# Side-chain preferences of an antibody Fv against a Fis family regulator

A helical tyrosine, surrounded by hydrophobic side chains of the antibody's heavy chain, marks the modelled binding site on this Fis family transcriptional regulator from Actinomycetes. Nearby, target arginines face aspartates of the light chain. All structures and binding effects described here come from prediction, with no laboratory measurement.

Target sequence: MPSTLSDSDRTLLDFEARAPRSLGAKEESIRQELGLTPTRYYQRLNLLLESPDALAYAPQLVRRLRALRERG

Starting Fv: VH: EVQLVQSGAEVKKPGASVKVSCKASGYTFTRYWDHWVRQAPGQGLEWIGGILAFFDVAFYRRKFQGRVTMTADTSTSTVYMELSSLRSEDTAVYYCARTGDGEHLNLEYWGQGTLVTVSS VL: DVQVTQSPSSLSASVGDRVTITCRSSQSLEDSDGKNYLSWYLHKPGKAPQLLIYEASTRASGVPDRFSGSGSGTDFTLTISSLQPEDFATYYCQQDADDPYTFGQGTKVEIK

Here is the predicted structure of the unmutated complex.
Amino acid sequence: MPSTLSDSDRTLLDFEARAPRSLGAKEESIRQELGLTPTRYYQRLNLLLESPDALAYAPQLVRRLRALRERG
Amino acid sequence: EVQLVQSGAEVKKPGASVKVSCKASGYTFTRYWDHWVRQAPGQGLEWIGGILAFFDVAFYRRKFQGRVTMTADTSTSTVYMELSSLRSEDTAVYYCARTGDGEHLNLEYWGQGTLVTVSS
Amino acid sequence: DVQVTQSPSSLSASVGDRVTITCRSSQSLEDSDGKNYLSWYLHKPGKAPQLLIYEASTRASGVPDRFSGSGSGTDFTLTISSLQPEDFATYYCQQDADDPYTFGQGTKVEIK
């Protein structure tokens, strides 16, 4: 109960799940839709991968991204 | 303890390329951004770009776009910065640096620096 | 690009002096989260830069409390309340509100 995803955390995870595969299109969408630099976006996403609440909210996404990080 | 250890000094001719390494230890390599900052003699600090190994993404300052490539080798926890088409004004000390914890992109840990000298 | 400009470019001071350095940004560094993305670094010849302050006013781990940061929006200040011998260095501000992440030109603090 002490840890809860913010609205911005949920928005970021929802964006990642639907993001364009093209890096250029994704970066533009990050700026326009989220108001973040791509560097800030990836930093926040990387931190969210540690969150049990993020795993509960978007289990398929978080498990997939964690698996990619473990491979190296 | 967090350490960033860079490769040794380089002397290059104009038009050549240089590849500087930055070996990380004491932390989970893939979790943090690694940035590169340089200082030319008598000048201030200049951000070049950064890489986040986990997502295999790198972003460069526009003035270096096309001449700089940043790569990471997760098996050795090493980041590389390659700068091509070297000019005399690229003479500088090049630093790698890691961001701190949390959402901040502040540069908390720094390598010792690598002097790159470009001279005819 | 967001430009940050420091003032003064250099100053001479004695141990024990209060030192103030300013950093002015061409655009607001305040983001929608209310935070100001401005950091201060100390740099000595032959050494790597050292982070002092981030988010305009937060001291980095291990930084003495004689260092303080203040300001918001476009105007920021680093204050050293009582200058120590180890504080003679060049100081840089840096913004990370928008890429590219730009540094100020530096302020050299010299012994009088």

Antibody residues carry the prefix H: (heavy) or L: (light), and target residues have none. Numbering is sequential along each chain. Each candidate is compared with the parent, the best design up to that point.

## Candidate 1

The mutation is H:leucine 105 to tryptophan in CDR-H3, where the leucine rests against Thr39, Arg40 and Gln43. The variant is predicted to bind less tightly than the parent, which is retained. The tryptophan cannot be placed with confidence, suggesting that its indole is too large for this space.

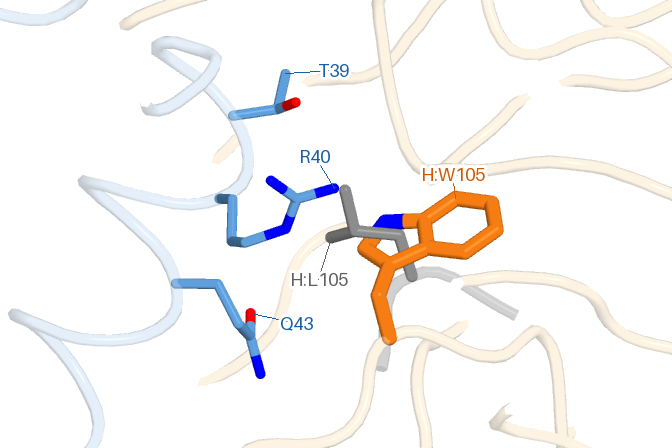
H:leucine 105 to tryptophan, with the old side chain gray, the new one orange, and target Thr39, Arg40 and Gln43 blue. Here and below, any dashes link polar atoms that lie close in one sampled model; the text goes by what most predictions agree on, which may be fewer bonds.

## Candidate 2

H:glycine 100 to serine alters a CDR-H3 residue that only grazes Gln43. Calculations indicate that the mutation is roughly neutral toward complex formation, and it is not carried forward. The serine makes no lasting target contact, which may explain the indifference, although H:Arg31 gains packing against Glu50.

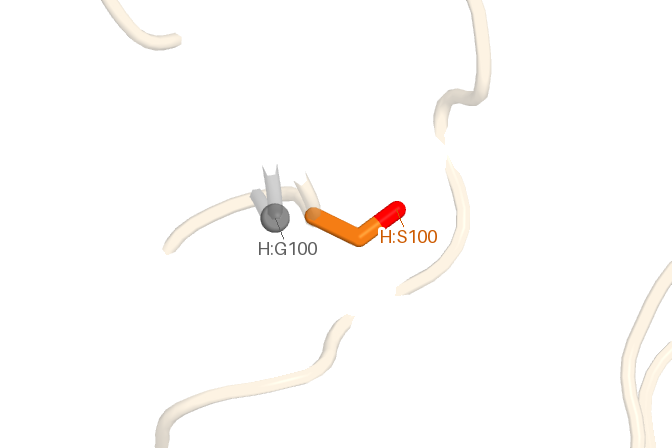
H:glycine 100 to serine, with no target residue near enough to draw.

## Candidate 3

H:aspartate 34 to isoleucine replaces a CDR-H1 residue with no stable target contact. Predicted association is favored over that of the parent, and this candidate becomes the new parent. The isoleucine does not engage the target either. Elsewhere, H:Arg31 gains packing against Glu50 and L:Asp33 loses its salt bridge to Arg44. These contacts do not explain the gain; a hydrophobic residue may better support the loop from within.

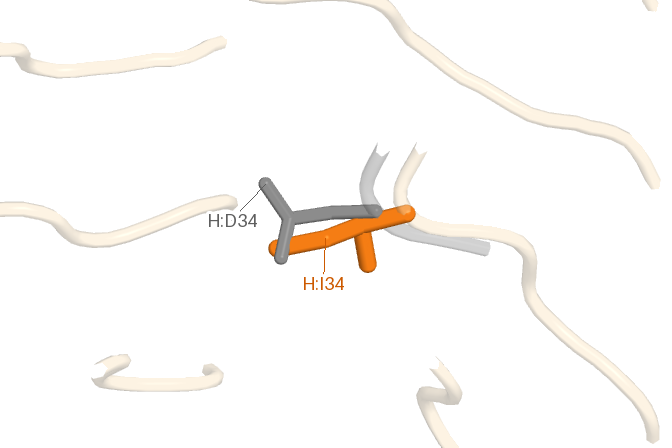
H:aspartate 34 to isoleucine, with no target residue within drawing range.

## Candidate 4

H:leucine 105 to phenylalanine puts a ring where the leucine meets Thr39, Arg40 and Gln43. With it in place, modelled binding is weaker than for the parent, so leucine stays. The ring has no persistent target contact, and H:Thr30 loses its backbone hydrogen bond to Asn46, though the light chain gains interactions with Arg40. As with tryptophan, an aromatic shape seems to fit poorly.

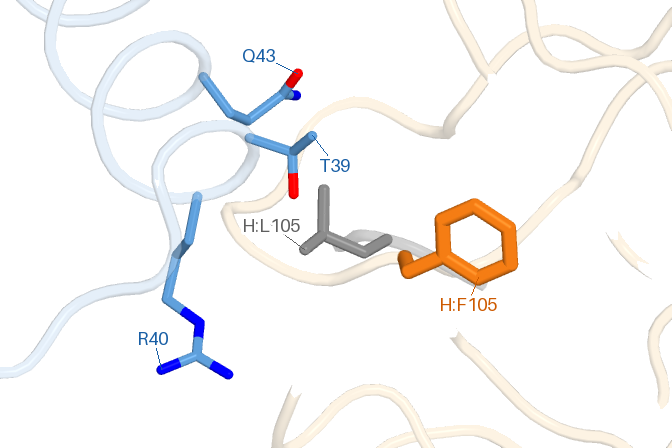
H:leucine 105 to phenylalanine, beside Thr39, Arg40 and Gln43.

## Candidate 5

H:phenylalanine 59 to tryptophan enlarges a CDR-H2 ring lying against Glu27, Pro38 and Tyr42. Predicted binding goes down, and the parent stands. The indole keeps Glu27 and Pro38 but loses Tyr42, a loss that may outweigh the restored salt bridge between L:Asp33 and Arg44.

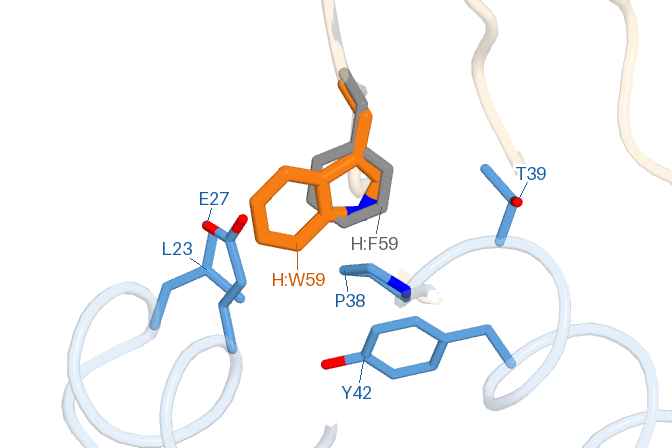
H:phenylalanine 59 to tryptophan, with Leu23, Glu27, Pro38, Thr39 and Tyr42.

## Candidate 6

H:tryptophan 33 to leucine removes a CDR-H1 indole that contacts Thr39 and Gln43 and hydrogen bonds to the Thr39 backbone. The variant is computed to bind about as tightly as the parent and is not adopted. Leucine loses the hydrogen bond but still packs against both residues, which apparently suffices here. H:Leu52 also gains contact with Asn46, while H:Arg31 loses its salt bridge to Glu50.

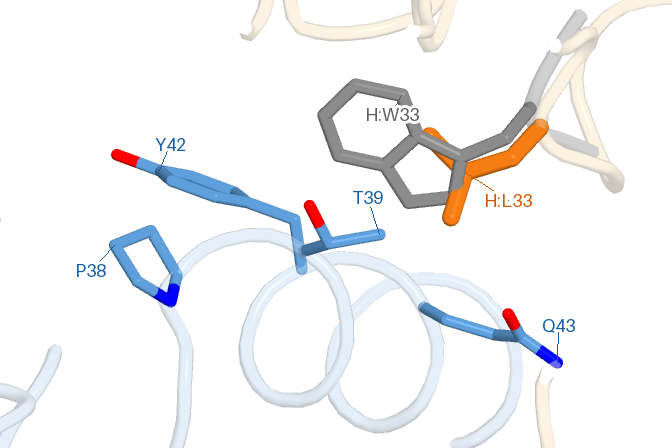
H:tryptophan 33 to leucine, near Pro38, Thr39, Tyr42 and Gln43.

## Candidate 7

H:glycine 102 to serine adds a side chain where the CDR-H3 backbone hydrogen bonds to Gln43. Calculations indicate that this disfavors complex formation, so glycine is kept. The bond survives and L:Ala97 gains one to Arg40, but H:Glu103 loses contact with Leu47, and H:Leu105 with Thr39 and Arg40. The loop may need glycine to seat its neighbors.

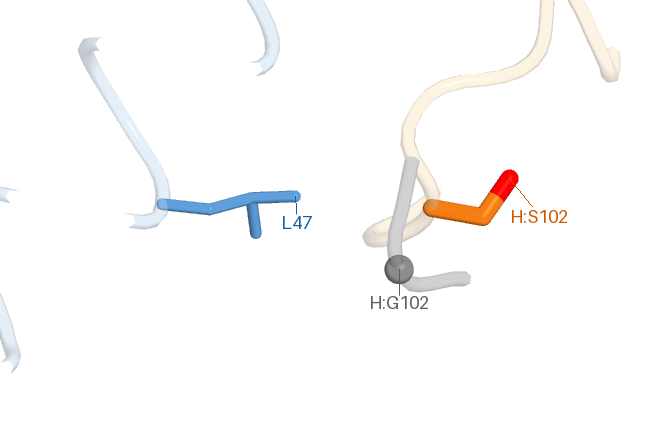
H:glycine 102 to serine, shown with Leu47.

## Candidate 8

L:tyrosine 101 to tryptophan changes a CDR-L3 residue that hydrogen bonds to Thr37 and Thr39 and packs against the latter. Modelled association is favored over that of the parent, and the mutation is carried forward. Tryptophan keeps the Thr39 packing without either hydrogen bond, and L:Asp33 regains its salt bridge to Arg44. The broader ring may fill this space better, making the hydroxyl dispensable.

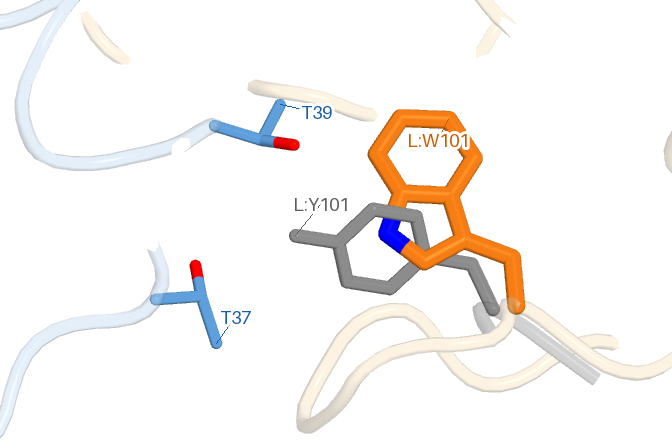
L:tyrosine 101 to tryptophan, beside Thr37 and Thr39.

## Candidate 9

H:tryptophan 33 to leucine is now made in the parent carrying L:Trp101. The heavy-chain indole again contacts Thr39 and Gln43 and bonds to the Thr39 backbone. With leucine in place, predicted binding is far weaker, and the parent is retained. Leucine now only brushes both residues, and H:Arg31 loses a backbone hydrogen bond to Gln43. The contrast with candidate 6 suggests coupling between H:33 and L:101, which both meet Thr39.

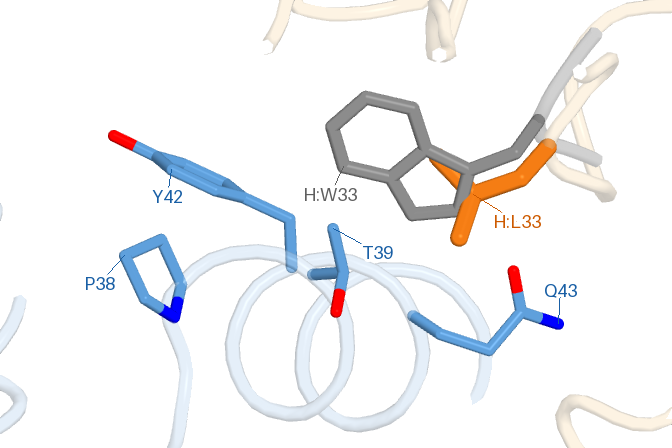
H:tryptophan 33 to leucine, with Pro38, Thr39, Tyr42 and Gln43.

## Candidate 10

H:phenylalanine 55 to tyrosine adds a hydroxyl to a CDR-H2 ring set against Tyr42, Leu45 and Asn46. Computed binding goes down, so phenylalanine stays. The ring keeps its partners, while H:Arg31 loses its backbone bond to Gln43. The local contacts offer no explanation, but a hydroxyl may be costly to bury among the target's leucines.

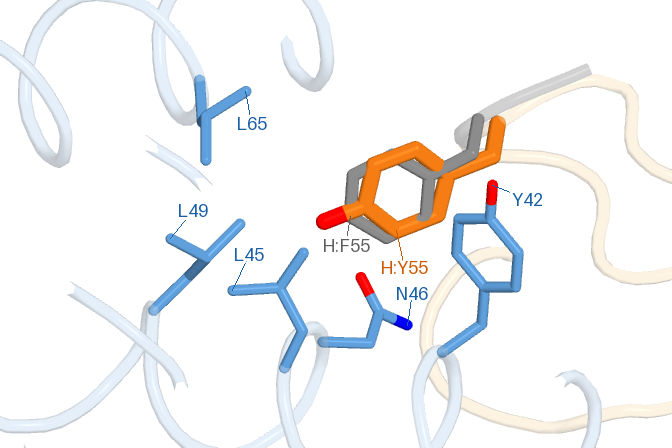
H:phenylalanine 55 to tyrosine, among Tyr42, Leu45, Asn46, Leu49 and Leu65.

## Candidate 11

H:threonine 30 to asparagine alters a CDR-H1 residue with a backbone hydrogen bond to Asn46. The variant is expected to bind less tightly than the parent and is set aside. Asparagine loses that bond and only skims Asn46 and Arg69. Neighboring H:Arg31 loses its Gln43 bond and Leu47 packing, consistent with a shift of the loop.

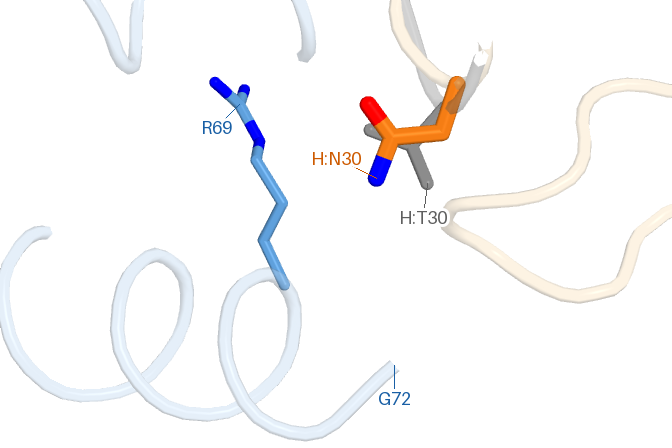
H:threonine 30 to asparagine, near Arg69 and Gly72.

## Candidate 12

L:aspartate 99 to glutamine neutralizes a CDR-L3 residue that forms a salt bridge with the target's Arg31. Calculations indicate that complex formation is disfavored, and the parent stands. Glutamine instead hydrogen bonds to the backbone and side chain of Thr39, which probably does not repay the lost charge pairing.

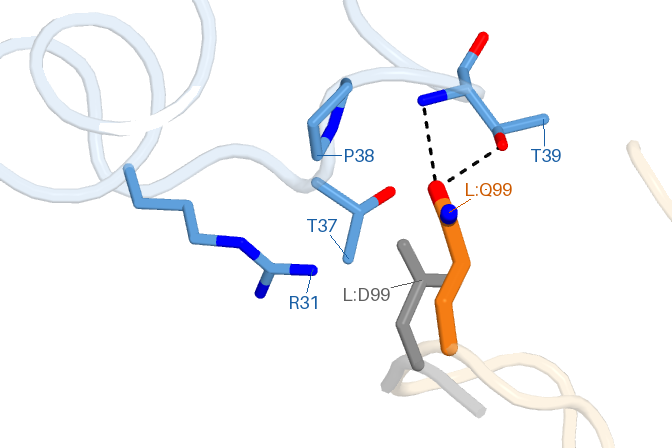
L:aspartate 99 to glutamine, with target Arg31, Thr37, Pro38 and Thr39.

## Candidate 13

H:leucine 52 to glutamate introduces a charge where CDR-H2 leans on Tyr42. Predicted association is disfavored relative to the parent, so leucine is kept. Glutamate trades the Tyr42 contact for a hydrogen bond to Asn46. H:Arg31 loses its backbone bond to Asn46 and its Leu47 packing, although L:Tyr37 gains a bond to Arg44. A carboxylate is likely a poor cover for the aromatic ring.

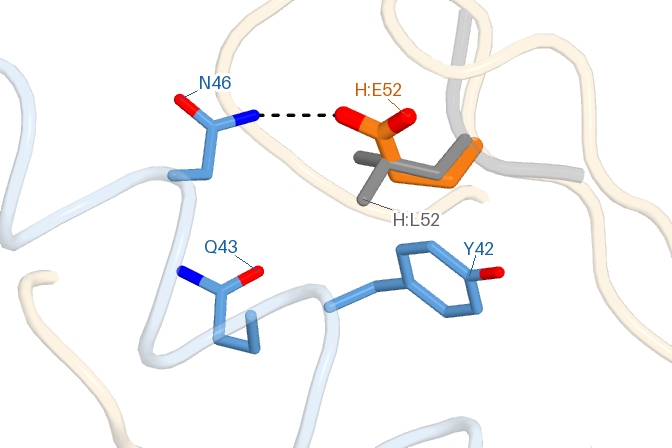
H:leucine 52 to glutamate, beside Tyr42, Gln43 and Asn46.

## Candidate 14

H:histidine 35 to leucine replaces a CDR-H1 residue in marginal contact with Thr39. With leucine in place, modelled binding is weaker, and the parent is unchanged. Leucine does not engage the target. Despite new contacts to Arg40, Gln43 and Arg69 elsewhere, H:Thr30 and H:Arg31 lose backbone bonds, and the latter loses its Leu47 packing. The histidine may therefore help position the loop.

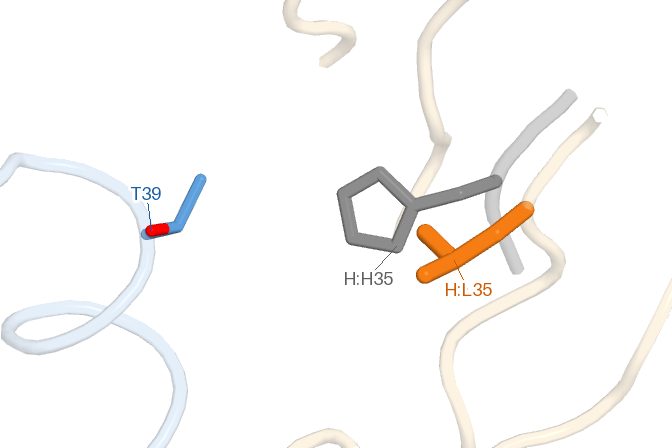
H:histidine 35 to leucine, shown with Thr39.

## Candidate 15

H:phenylalanine 54 to leucine changes a CDR-H2 residue touching Asn46, Leu49, Leu65, Leu68 and Arg69. Predicted binding goes up, and this candidate becomes the parent. Leucine retains only Asn46, Leu68 and Arg69. H:Arg31 gains a hydrogen bond to Asn46 and packing against Arg69, and H:Trp33 bonds to Gln43, while H:Thr30 and H:Arg31 give up other contacts. Similar shifts accompany the weaker candidate 14, so they alone do not explain the gain. The smaller side chain may simply fit with less strain.

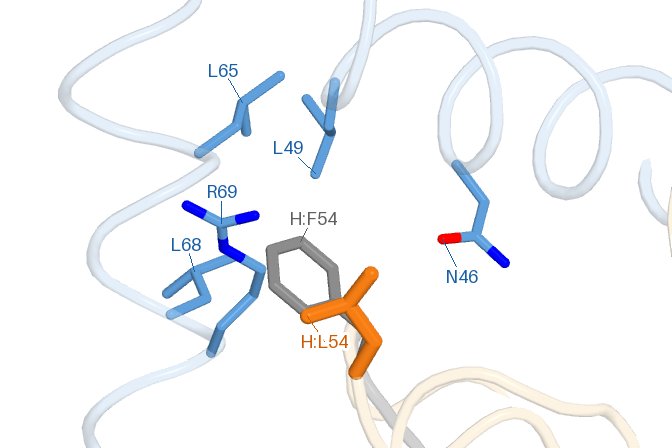
H:phenylalanine 54 to leucine, among Asn46, Leu49, Leu65, Leu68 and Arg69.

## Candidate 16

H:glycine 102 to serine is made in the parent carrying H:Leu54, where the glycine backbone still bonds to Gln43. The variant is predicted to bind less tightly than the parent and is not kept. The bond persists, and contacts with Leu47 and Thr39 appear elsewhere, but Asn46 loses a hydrogen bond from H:Arg31 and packing from H:Leu54. As in candidate 7, the cost appears indirect.

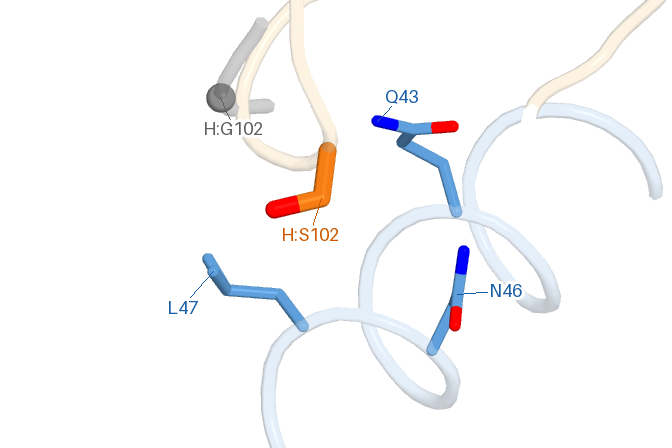
H:glycine 102 to serine, near Gln43, Asn46 and Leu47.

## The resulting design and what the target wants

The best design is candidate 15, which combines H:aspartate 34 to isoleucine, L:tyrosine 101 to tryptophan and H:phenylalanine 54 to leucine. It is predicted to bind far better than the starting Fv, and its interface is modelled with confidence.

Final Fv: VH: EVQLVQSGAEVKKPGASVKVSCKASGYTFTRYWIHWVRQAPGQGLEWIGGILALFDVAFYRRKFQGRVTMTADTSTSTVYMELSSLRSEDTAVYYCARTGDGEHLNLEYWGQGTLVTVSS VL: DVQVTQSPSSLSASVGDRVTITCRSSQSLEDSDGKNYLSWYLHKPGKAPQLLIYEASTRASGVPDRFSGSGSGTDFTLTISSLQPEDFATYYCQQDADDPWTFGQGTKVEIK

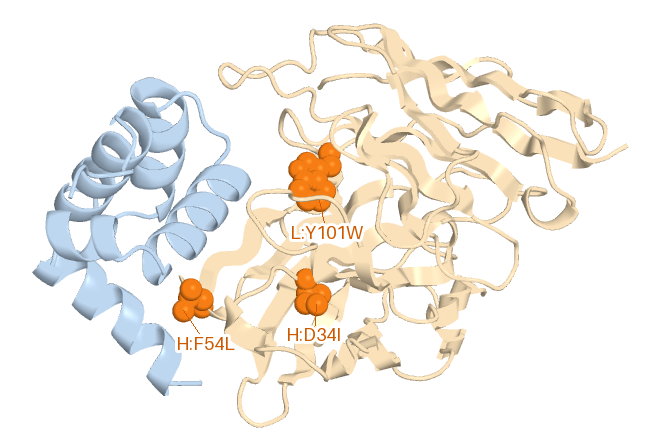
The whole final complex, with the target pale blue, the Fv pale orange, and side chains that differ from the start as orange spheres.

The predictions favor a hydrophobic cover for Tyr42, built from H:Trp33, H:Leu52, H:Phe55, H:Val57 and H:Phe59, with leucine preferred to phenylalanine at H:54. Around Thr39, they favor leucine at H:105 and tryptophan at both H:33 and L:101, although L:Trp101 shows no direct target contact in the final model.

The target's arginines call for acidic partners: L:Asp98 and L:Asp99 for Arg31, L:Asp96 for Arg40, and L:Asp31 and L:Asp33 for Arg44. Of these, only L:Asp99 is tested by mutation. H:Thr30, H:Ile34, H:His35 and H:Gly102 are also preferred, probably for the loop shapes they support.

The predictions argue against aromatic residues at H:105, tryptophan at H:59, a hydroxyl at H:55, serine at H:102, and especially leucine at H:33 alongside L:Trp101. They also disfavor trading the hydrophobic contact at H:52, or the salt bridge at L:99, for new hydrogen bonds.